# Side-chain replacements at an antibody interface with ClpS

A helical methionine sits at the centre of this site, where both chains of the starting antibody Fv meet it. The target is the ATP-dependent Clp protease adapter protein ClpS from a Nitrospirota bacterium. All structures are computed, and each change in binding reflects how a prediction model rates the variant's interface, not a measurement.

Target sequence: MAAITLPDTSFETVGGFREDLAPLYNVVFHNDDATTMEFVVFILVSLYQHEIDSAVRLMYEVHSTGAAVVATLPLEVAELKKDQTHAAARSKRYPLTCTIEPA

Starting design: VH: EVQLVESGGGLVQPGGSLRLSCAASGFTFSSYDMSWVRQAPGKGPEWVANIDKDGDETHYVDSVKGRFTISRDNAKNSLYLQMNSLRAEDTAVYYCARLSKKSPVMEYWGQGTLVTVSS VL: DIQMTQSPSSLSASVGDRVTVTCRASEFIIIFVNWYQQKPGKAPKVLIYAAKFLQSGVPSRFSGSGSGTDFTLTISSLQPEDFATYYCQQTDDAPPTFGQGTKLEIK

Co-folded model of the target and the binder:
Amino acid sequence: MAAITLPDTSFETVGGFREDLAPLYNVVFHNDDATTMEFVVFILVSLYQHEIDSAVRLMYEVHSTGAAVVATLPLEVAELKKDQTHAAARSKRYPLTCTIEPA
Amino acid sequence: EVQLVESGGGLVQPGGSLRLSCAASGFTFSSYDMSWVRQAPGKGPEWVANIDKDGDETHYVDSVKGRFTISRDNAKNSLYLQMNSLRAEDTAVYYCARLSKKSPVMEYWGQGTLVTVSS
Amino acid sequence: DIQMTQSPSSLSASVGDRVTVTCRASEFIIIFVNWYQQKPGKAPKVLIYAAKFLQSGVPSRFSGSGSGTDFTLTISSLQPEDFATYYCQQTDDAPPTFGQGTKLEIK
């Protein structure tokens, strides 16, 4: 990657070149035959901080279309959320699966 | 084919007791939560009780608490409702129902058994 | 307890008509409203769950919609076998409660 010298005031800019280009990843929930609709809404609110209305909309999308993007995050955060989602689901013996893909 | 067959209904006097049974077939009974729902003549259905798939958790409508006991025997594919201290307002057709794994909906219902509480 | 009030209590319609039945909840419902069909002498049969999802094996002429306190069941083109009583049910909060029913009769 070529080094780019920022003009005049760029020295004062925290986060510069690397922070502006951080790649984002989608966290995708997938439908299954055993995870309850209520649990999906609970996870979207408690772990992903969705409001009730958006969590219900996303749950409907997962159920009706088979999958939904529930968050778009930097890779490290997306992987943490994926692991937390799977851990919470498996503690209740639900097969809920989420995956990560480039945004 | 999912089948639920209720039995044990009949005529009983106030204060009496009756035990309803529901024979399940055509599915893995031990994998599903079950419910009793009743319907008085000319009225809509009323939920009575739920039991989870393992028999560990039960819930009742307030009007029957302390009088009715829901139970199951997974080895016999059977659901039960023990009804004690019966009252005239308990008169209804009683249905057993299988709950969905995904949503709290009564997916399948039996044919019902009539309970009449009258002197 | 959440009360479910259906309207109309009865209606008459002809084969081929578009029919709507409404259900109003006494409190806000987040996701769980079900619709059942019941014919005389028979147990109820589920048509719609979670407000809008069609139960497996139910004809596509049935649909559900609504949110909050107002919910609707629609039959897009009425068939002879659709003359029955229809019930809504909330399962969002305990105890689960049914509406009083809407009787759909042949005109």

Binder residues carry H: for the heavy chain or L: for the light chain, and target residues have no prefix. Numbering is sequential along each chain and follows no antibody scheme. Each trial is built on and compared with the best design so far, called the reference.

## CDR-H3 at the target loop and CDR-L1 on the helices

In the first trial, adding H:K102->S to the binder is expected to make binding far weaker. In the starting design, this CDR-H3 lysine lies along D33, A34 and T35 and forms hydrogen bonds with N31 and the backbone of D32 and T35. Its own backbone bonds to that of M37. The serine variant cannot be placed reliably on the target. Serine is probably too short to reach the polar groups of this loop, and it lacks the positive charge that suits them.

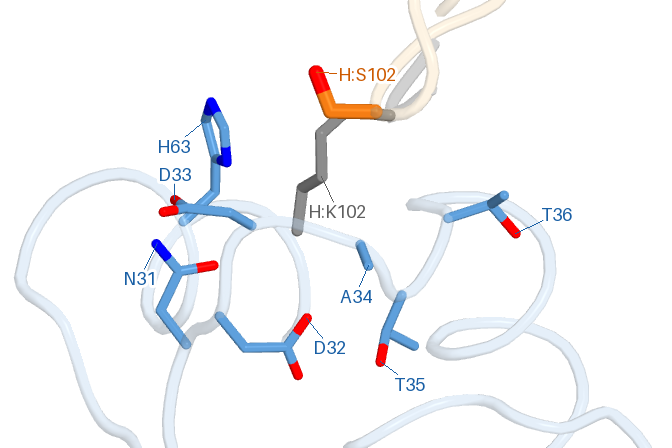
H:K102->S is overlaid on the reference pose beside target residues N31 to T36, with the old side chain gray, the new one orange and the target residues blue. Here and below, any dashes link polar atoms that lie close in one sampled model; some don't hold up in repeat predictions, and the text doesn't count them.

For L:I31->R, the model reports severely impaired binding. The CDR-L1 isoleucine rests against V56 and Y60, a nonpolar patch on the target's helical face. With arginine, the position of the binder is uncertain, so no new contacts can be assigned. A long, charged side chain plausibly costs too much to bury here.

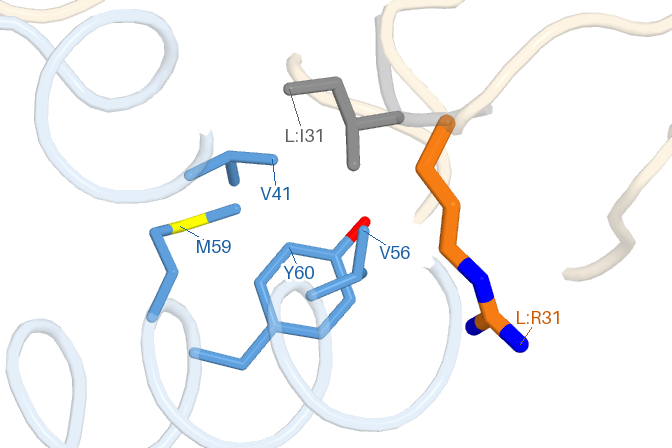
L:I31->R is shown with target residues V41, V56, M59 and Y60.

Predicted binding with H:K102->Y worsens. This variant also lacks a dependable pose, although the penalty is smaller than with serine. Tyrosine offers length and a hydroxyl, but its rigid, neutral ring seems a poor substitute for a flexible chain whose amine can donate hydrogen bonds in several directions.

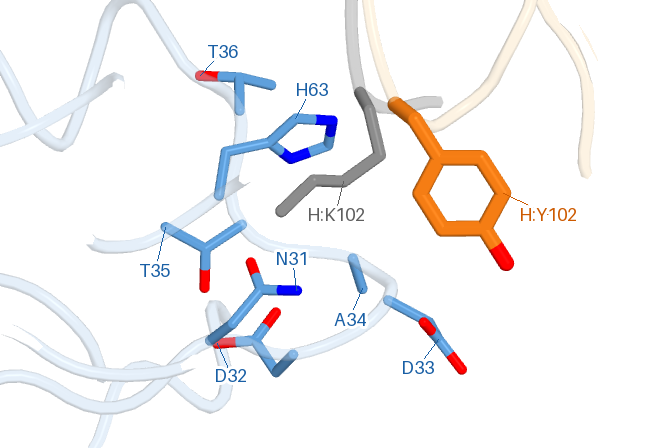
H:K102->Y is overlaid on the reference pose beside target residues N31 to T36 and H63.

Against the reference, the L:I31->Y variant roughly ties on computed affinity. Tyrosine keeps the contact with V56 and touches V41 in place of Y60. Exchanging one nonpolar contact for another may explain the even result, and the starting design remains the reference.

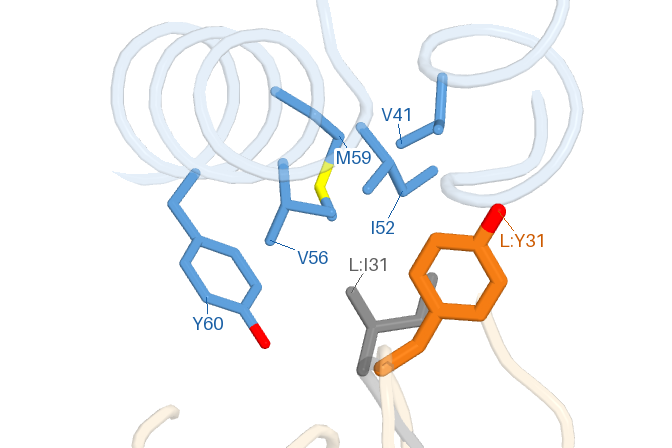
L:I31->Y is shown among target residues V41, I52, V56, M59 and Y60.

With L:F32->W in place, the binder is predicted to outbind the reference by a wide margin. Phenylalanine at this CDR-L1 position meets M37 and E38. Tryptophan retains both and extends to V41 and M59, which suggests that its larger ring system fills nonpolar space that phenylalanine leaves open. In CDR-H3, H:S103 also gains a hydrogen bond to E38. The variant becomes the reference.

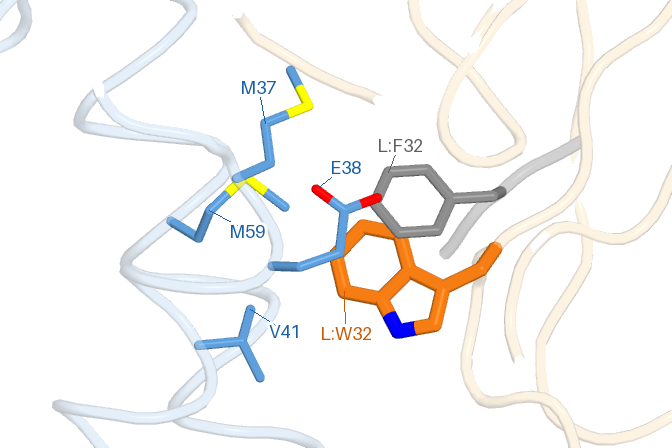
L:F32->W is shown with target residues M37, E38, V41 and M59.

The L:I31->V + L:D92->H variant binds the target better in the model. Valine, one carbon smaller than isoleucine, still touches V56 and Y60. Position L:92, in CDR-L3, makes no persistent target contact as either aspartate or histidine. The contacts therefore do not explain the gain, and neither replacement can be credited alone. Both are carried forward alongside L:W32.

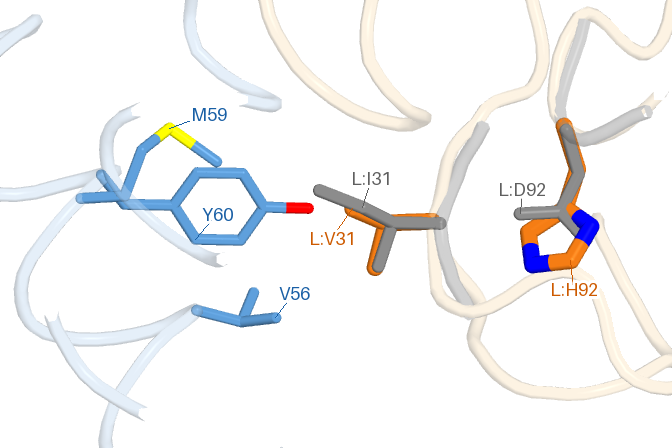
L:I31->V + L:D92->H is shown with target residues V56, M59 and Y60.

## The helical face from E38 to H63

Introducing H:S103->G + L:F53->E is expected to weaken binding. Glycine removes the serine's hydrogen bond to E38 and only grazes T36. In CDR-L2, phenylalanine lies against M37, Y60 and H63, whereas glutamate keeps Y60 and H63 but loses M37. The missing hydrogen bond, a looser loop or a charge beside nonpolar surface could each contribute, and the trial does not separate them.

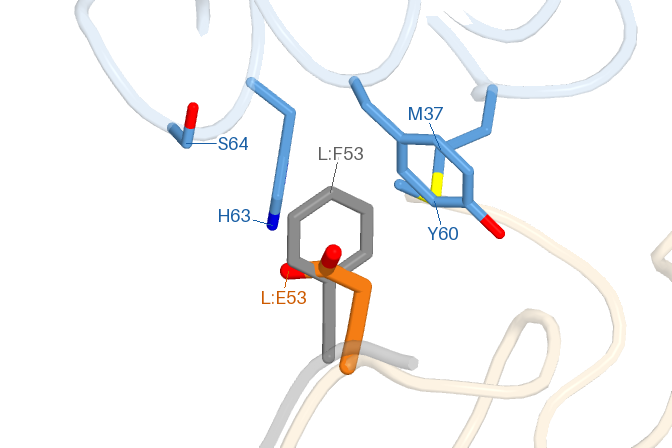
L:F53->E is shown with target residues M37, Y60, H63 and S64.

The model's output for L:V31->Y is greatly impaired binding. Tyrosine contacts V56 and Y60 just as valine does, but the hydrogen bond from H:S103 to E38 disappears. Tyrosine is tolerated here in the starting design, so its effect seems to depend on the rest of the binder. One possibility is that, with tryptophan now next door, another large ring cannot fit without shifting the interface.

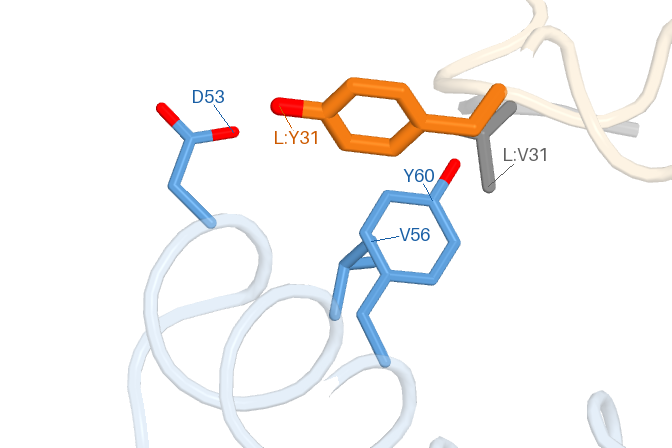
L:V31->Y is shown beside target residues D53, V56 and Y60.

Computed binding with L:W32->L + L:K52->I worsens sharply. In the reference, the tryptophan spans M37, E38, V41 and M59, and the CDR-L2 lysine leans on Y60. The variant has no trustworthy placement from which to read contacts. Leucine is probably too small to cover the same surface as tryptophan, which fits the earlier gain from enlarging this side chain, but the change at L:52 may share the blame.

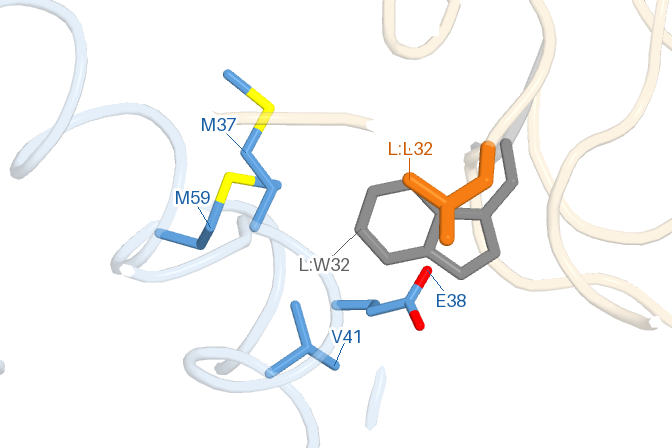
L:W32->L is shown with target residues M37, E38, V41 and M59.

## CDR-H3 and the light-chain contacts around M37

On predicted affinity, the H:P104->T variant is about level with the reference. The CDR-H3 proline sits against E38, while threonine forms hydrogen bonds to it through both backbone and side chain. Such bonds need not bring a net gain, since polar groups must give up water to form them, and the loop may also lose some of proline's rigidity. The proline stays.

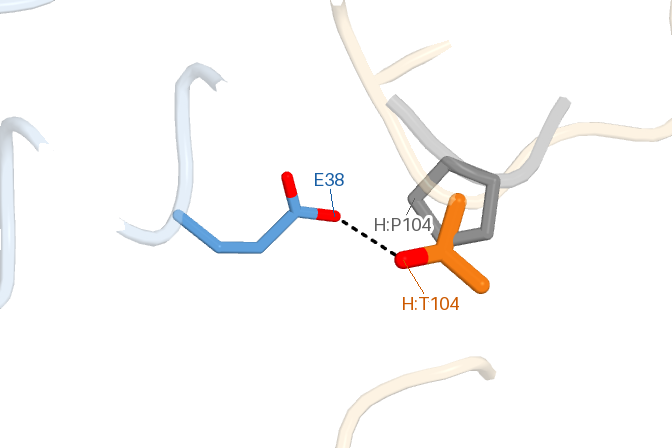
H:P104->T is shown next to target residue E38.

With H:K102->T + L:F53->Y in place, the modelled binder falls far short of the reference. Threonine lies along D33, A34 and T35 and preserves the backbone bond with M37, but it lacks the lysine's hydrogen bonds to N31, D32 and T35. Tyrosine at L:53 keeps H63 and meets S64, leaving M37 and Y60. H:S103 also loses its bond to E38. The result agrees with the other replacements of H:K102, although the cost cannot be divided between the two sites.

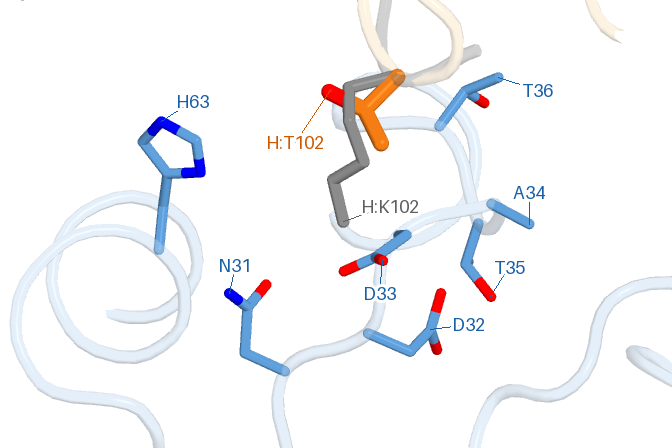
H:K102->T is shown with target residues N31 to T36 and H63.

The L:W32->H + L:F53->L variant is predicted to bind the target far worse. Histidine, smaller and more polar than tryptophan, retains E38 and V41 but no longer reaches M37 or M59. Leucine keeps the phenylalanine's partners, M37, Y60 and H63. Elsewhere, H:K102 stops resting against T35, L:V31 leaves Y60, and the framework residue L:Y49 loses its hydrogen bond to H63. A new contact from L:I30 to V41 and a hydrogen bond from L:T91 to E38 evidently do not compensate.

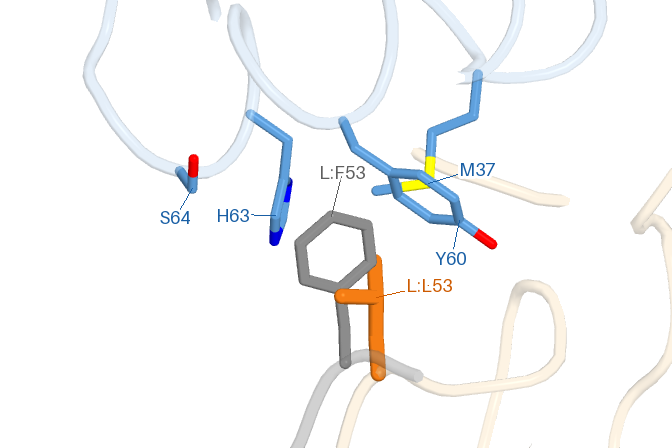
L:F53->L, one replacement of the pair, is shown with target residues M37, Y60, H63 and S64.

## CDR-L2 and CDR-L1 around Y60

Adding L:F53->L alone is expected to make binding tighter. Leucine again meets M37, Y60 and H63, and the only change elsewhere is that L:V31 loses touch with Y60. The contacts do not account for the gain, though a branched aliphatic side chain may fit among these residues better than a flat ring. Because the preceding trial starts from the same reference, its large loss can now be traced to L:W32->H. The leucine variant becomes the reference.

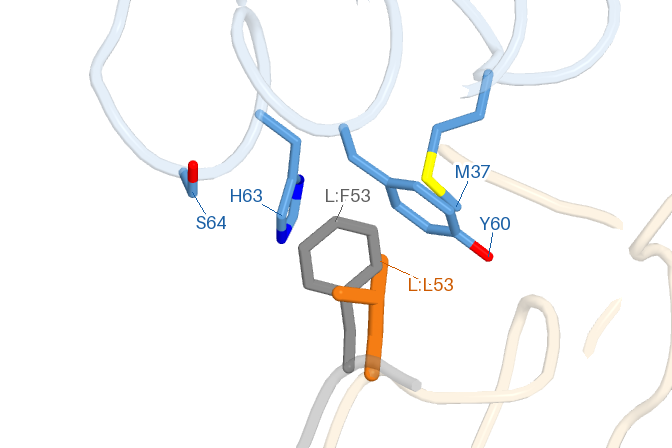
L:F53->L is shown with target residues M37, Y60, H63 and S64.

For L:V31->L, the model returns strongly impaired binding. Valine now touches only V56, whereas leucine reaches V56, M59 and Y60, so wider contact does not mean a better fit. Leucine may crowd the neighbouring L:W32, which also contacts M59. That reading is consistent with tyrosine being tolerated at L:31 beside phenylalanine but not beside tryptophan.

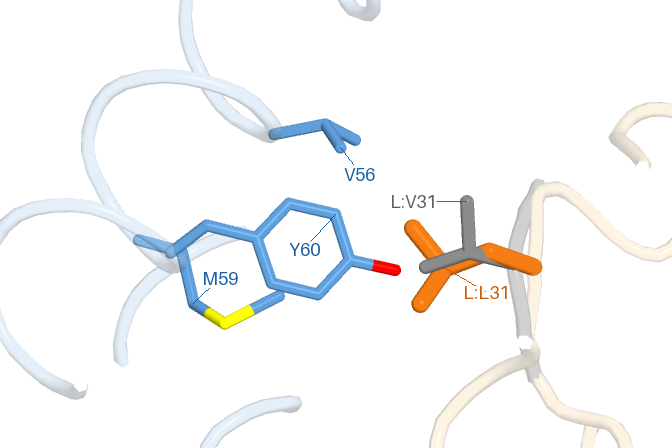
L:V31->L is shown with target residues V56, M59 and Y60.

Predicted binding with L:L53->I holds about steady. Isoleucine contacts M37, Y60 and H63, as leucine does. The two have the same size and similar hydrophobicity, and this part of the surface appears indifferent to where the side chain branches. Leucine is retained.

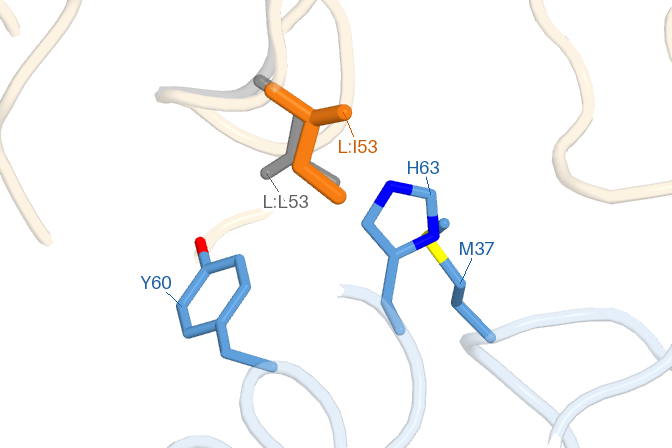
L:L53->I is shown with target residues M37, Y60 and H63.

## The whole interface

The best design carries L:I31->V + L:F32->W + L:F53->L + L:D92->H, with the heavy chain unchanged. It is predicted to bind far better than the starting design, and its interface is modelled with confidence.

Final design: VH: EVQLVESGGGLVQPGGSLRLSCAASGFTFSSYDMSWVRQAPGKGPEWVANIDKDGDETHYVDSVKGRFTISRDNAKNSLYLQMNSLRAEDTAVYYCARLSKKSPVMEYWGQGTLVTVSS VL: DIQMTQSPSSLSASVGDRVTVTCRASEFIIVWVNWYQQKPGKAPKVLIYAAKLLQSGVPSRFSGSGSGTDFTLTISSLQPEDFATYYCQQTHDAPPTFGQGTKLEIK

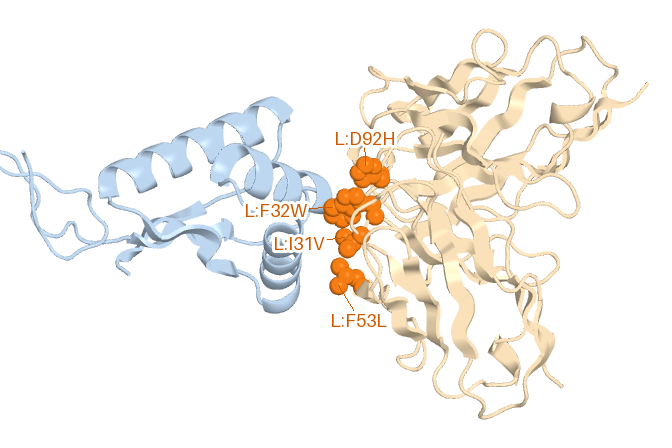
The final complex is shown with the target in pale blue, the binder in pale orange and the side chains that differ from the start as orange spheres.

The predictions favor a binder that pairs a polar anchor in the target loop with closely fitted nonpolar side chains around M37. The anchor is lysine at H:102, which bonds to N31 and the backbone of D32 and T35. On the helical face, they favor tryptophan at L:32 to span M37, E38, V41 and M59, a compact valine beside it at L:31, and leucine or isoleucine at L:53 against M37, Y60 and H63.

Around this core, H:S103 bonds to E38, and H:104 accepts proline or threonine. The final model also has a salt bridge from H:D54 to R93 and contacts from L:F28 and L:I30 to I52, though no trial tests them. The separate value of L:H92 is likewise unknown.

The predictions argue against replacing the anchoring lysine, shrinking L:W32, or giving L:31 a positive charge or extra bulk beside the tryptophan. Glutamate and tyrosine at L:53 also look unfavorable, with less certainty because each is tested only in a pair. Fit appears to matter more here than added contacts, which can leave predicted binding unchanged or accompany a large loss.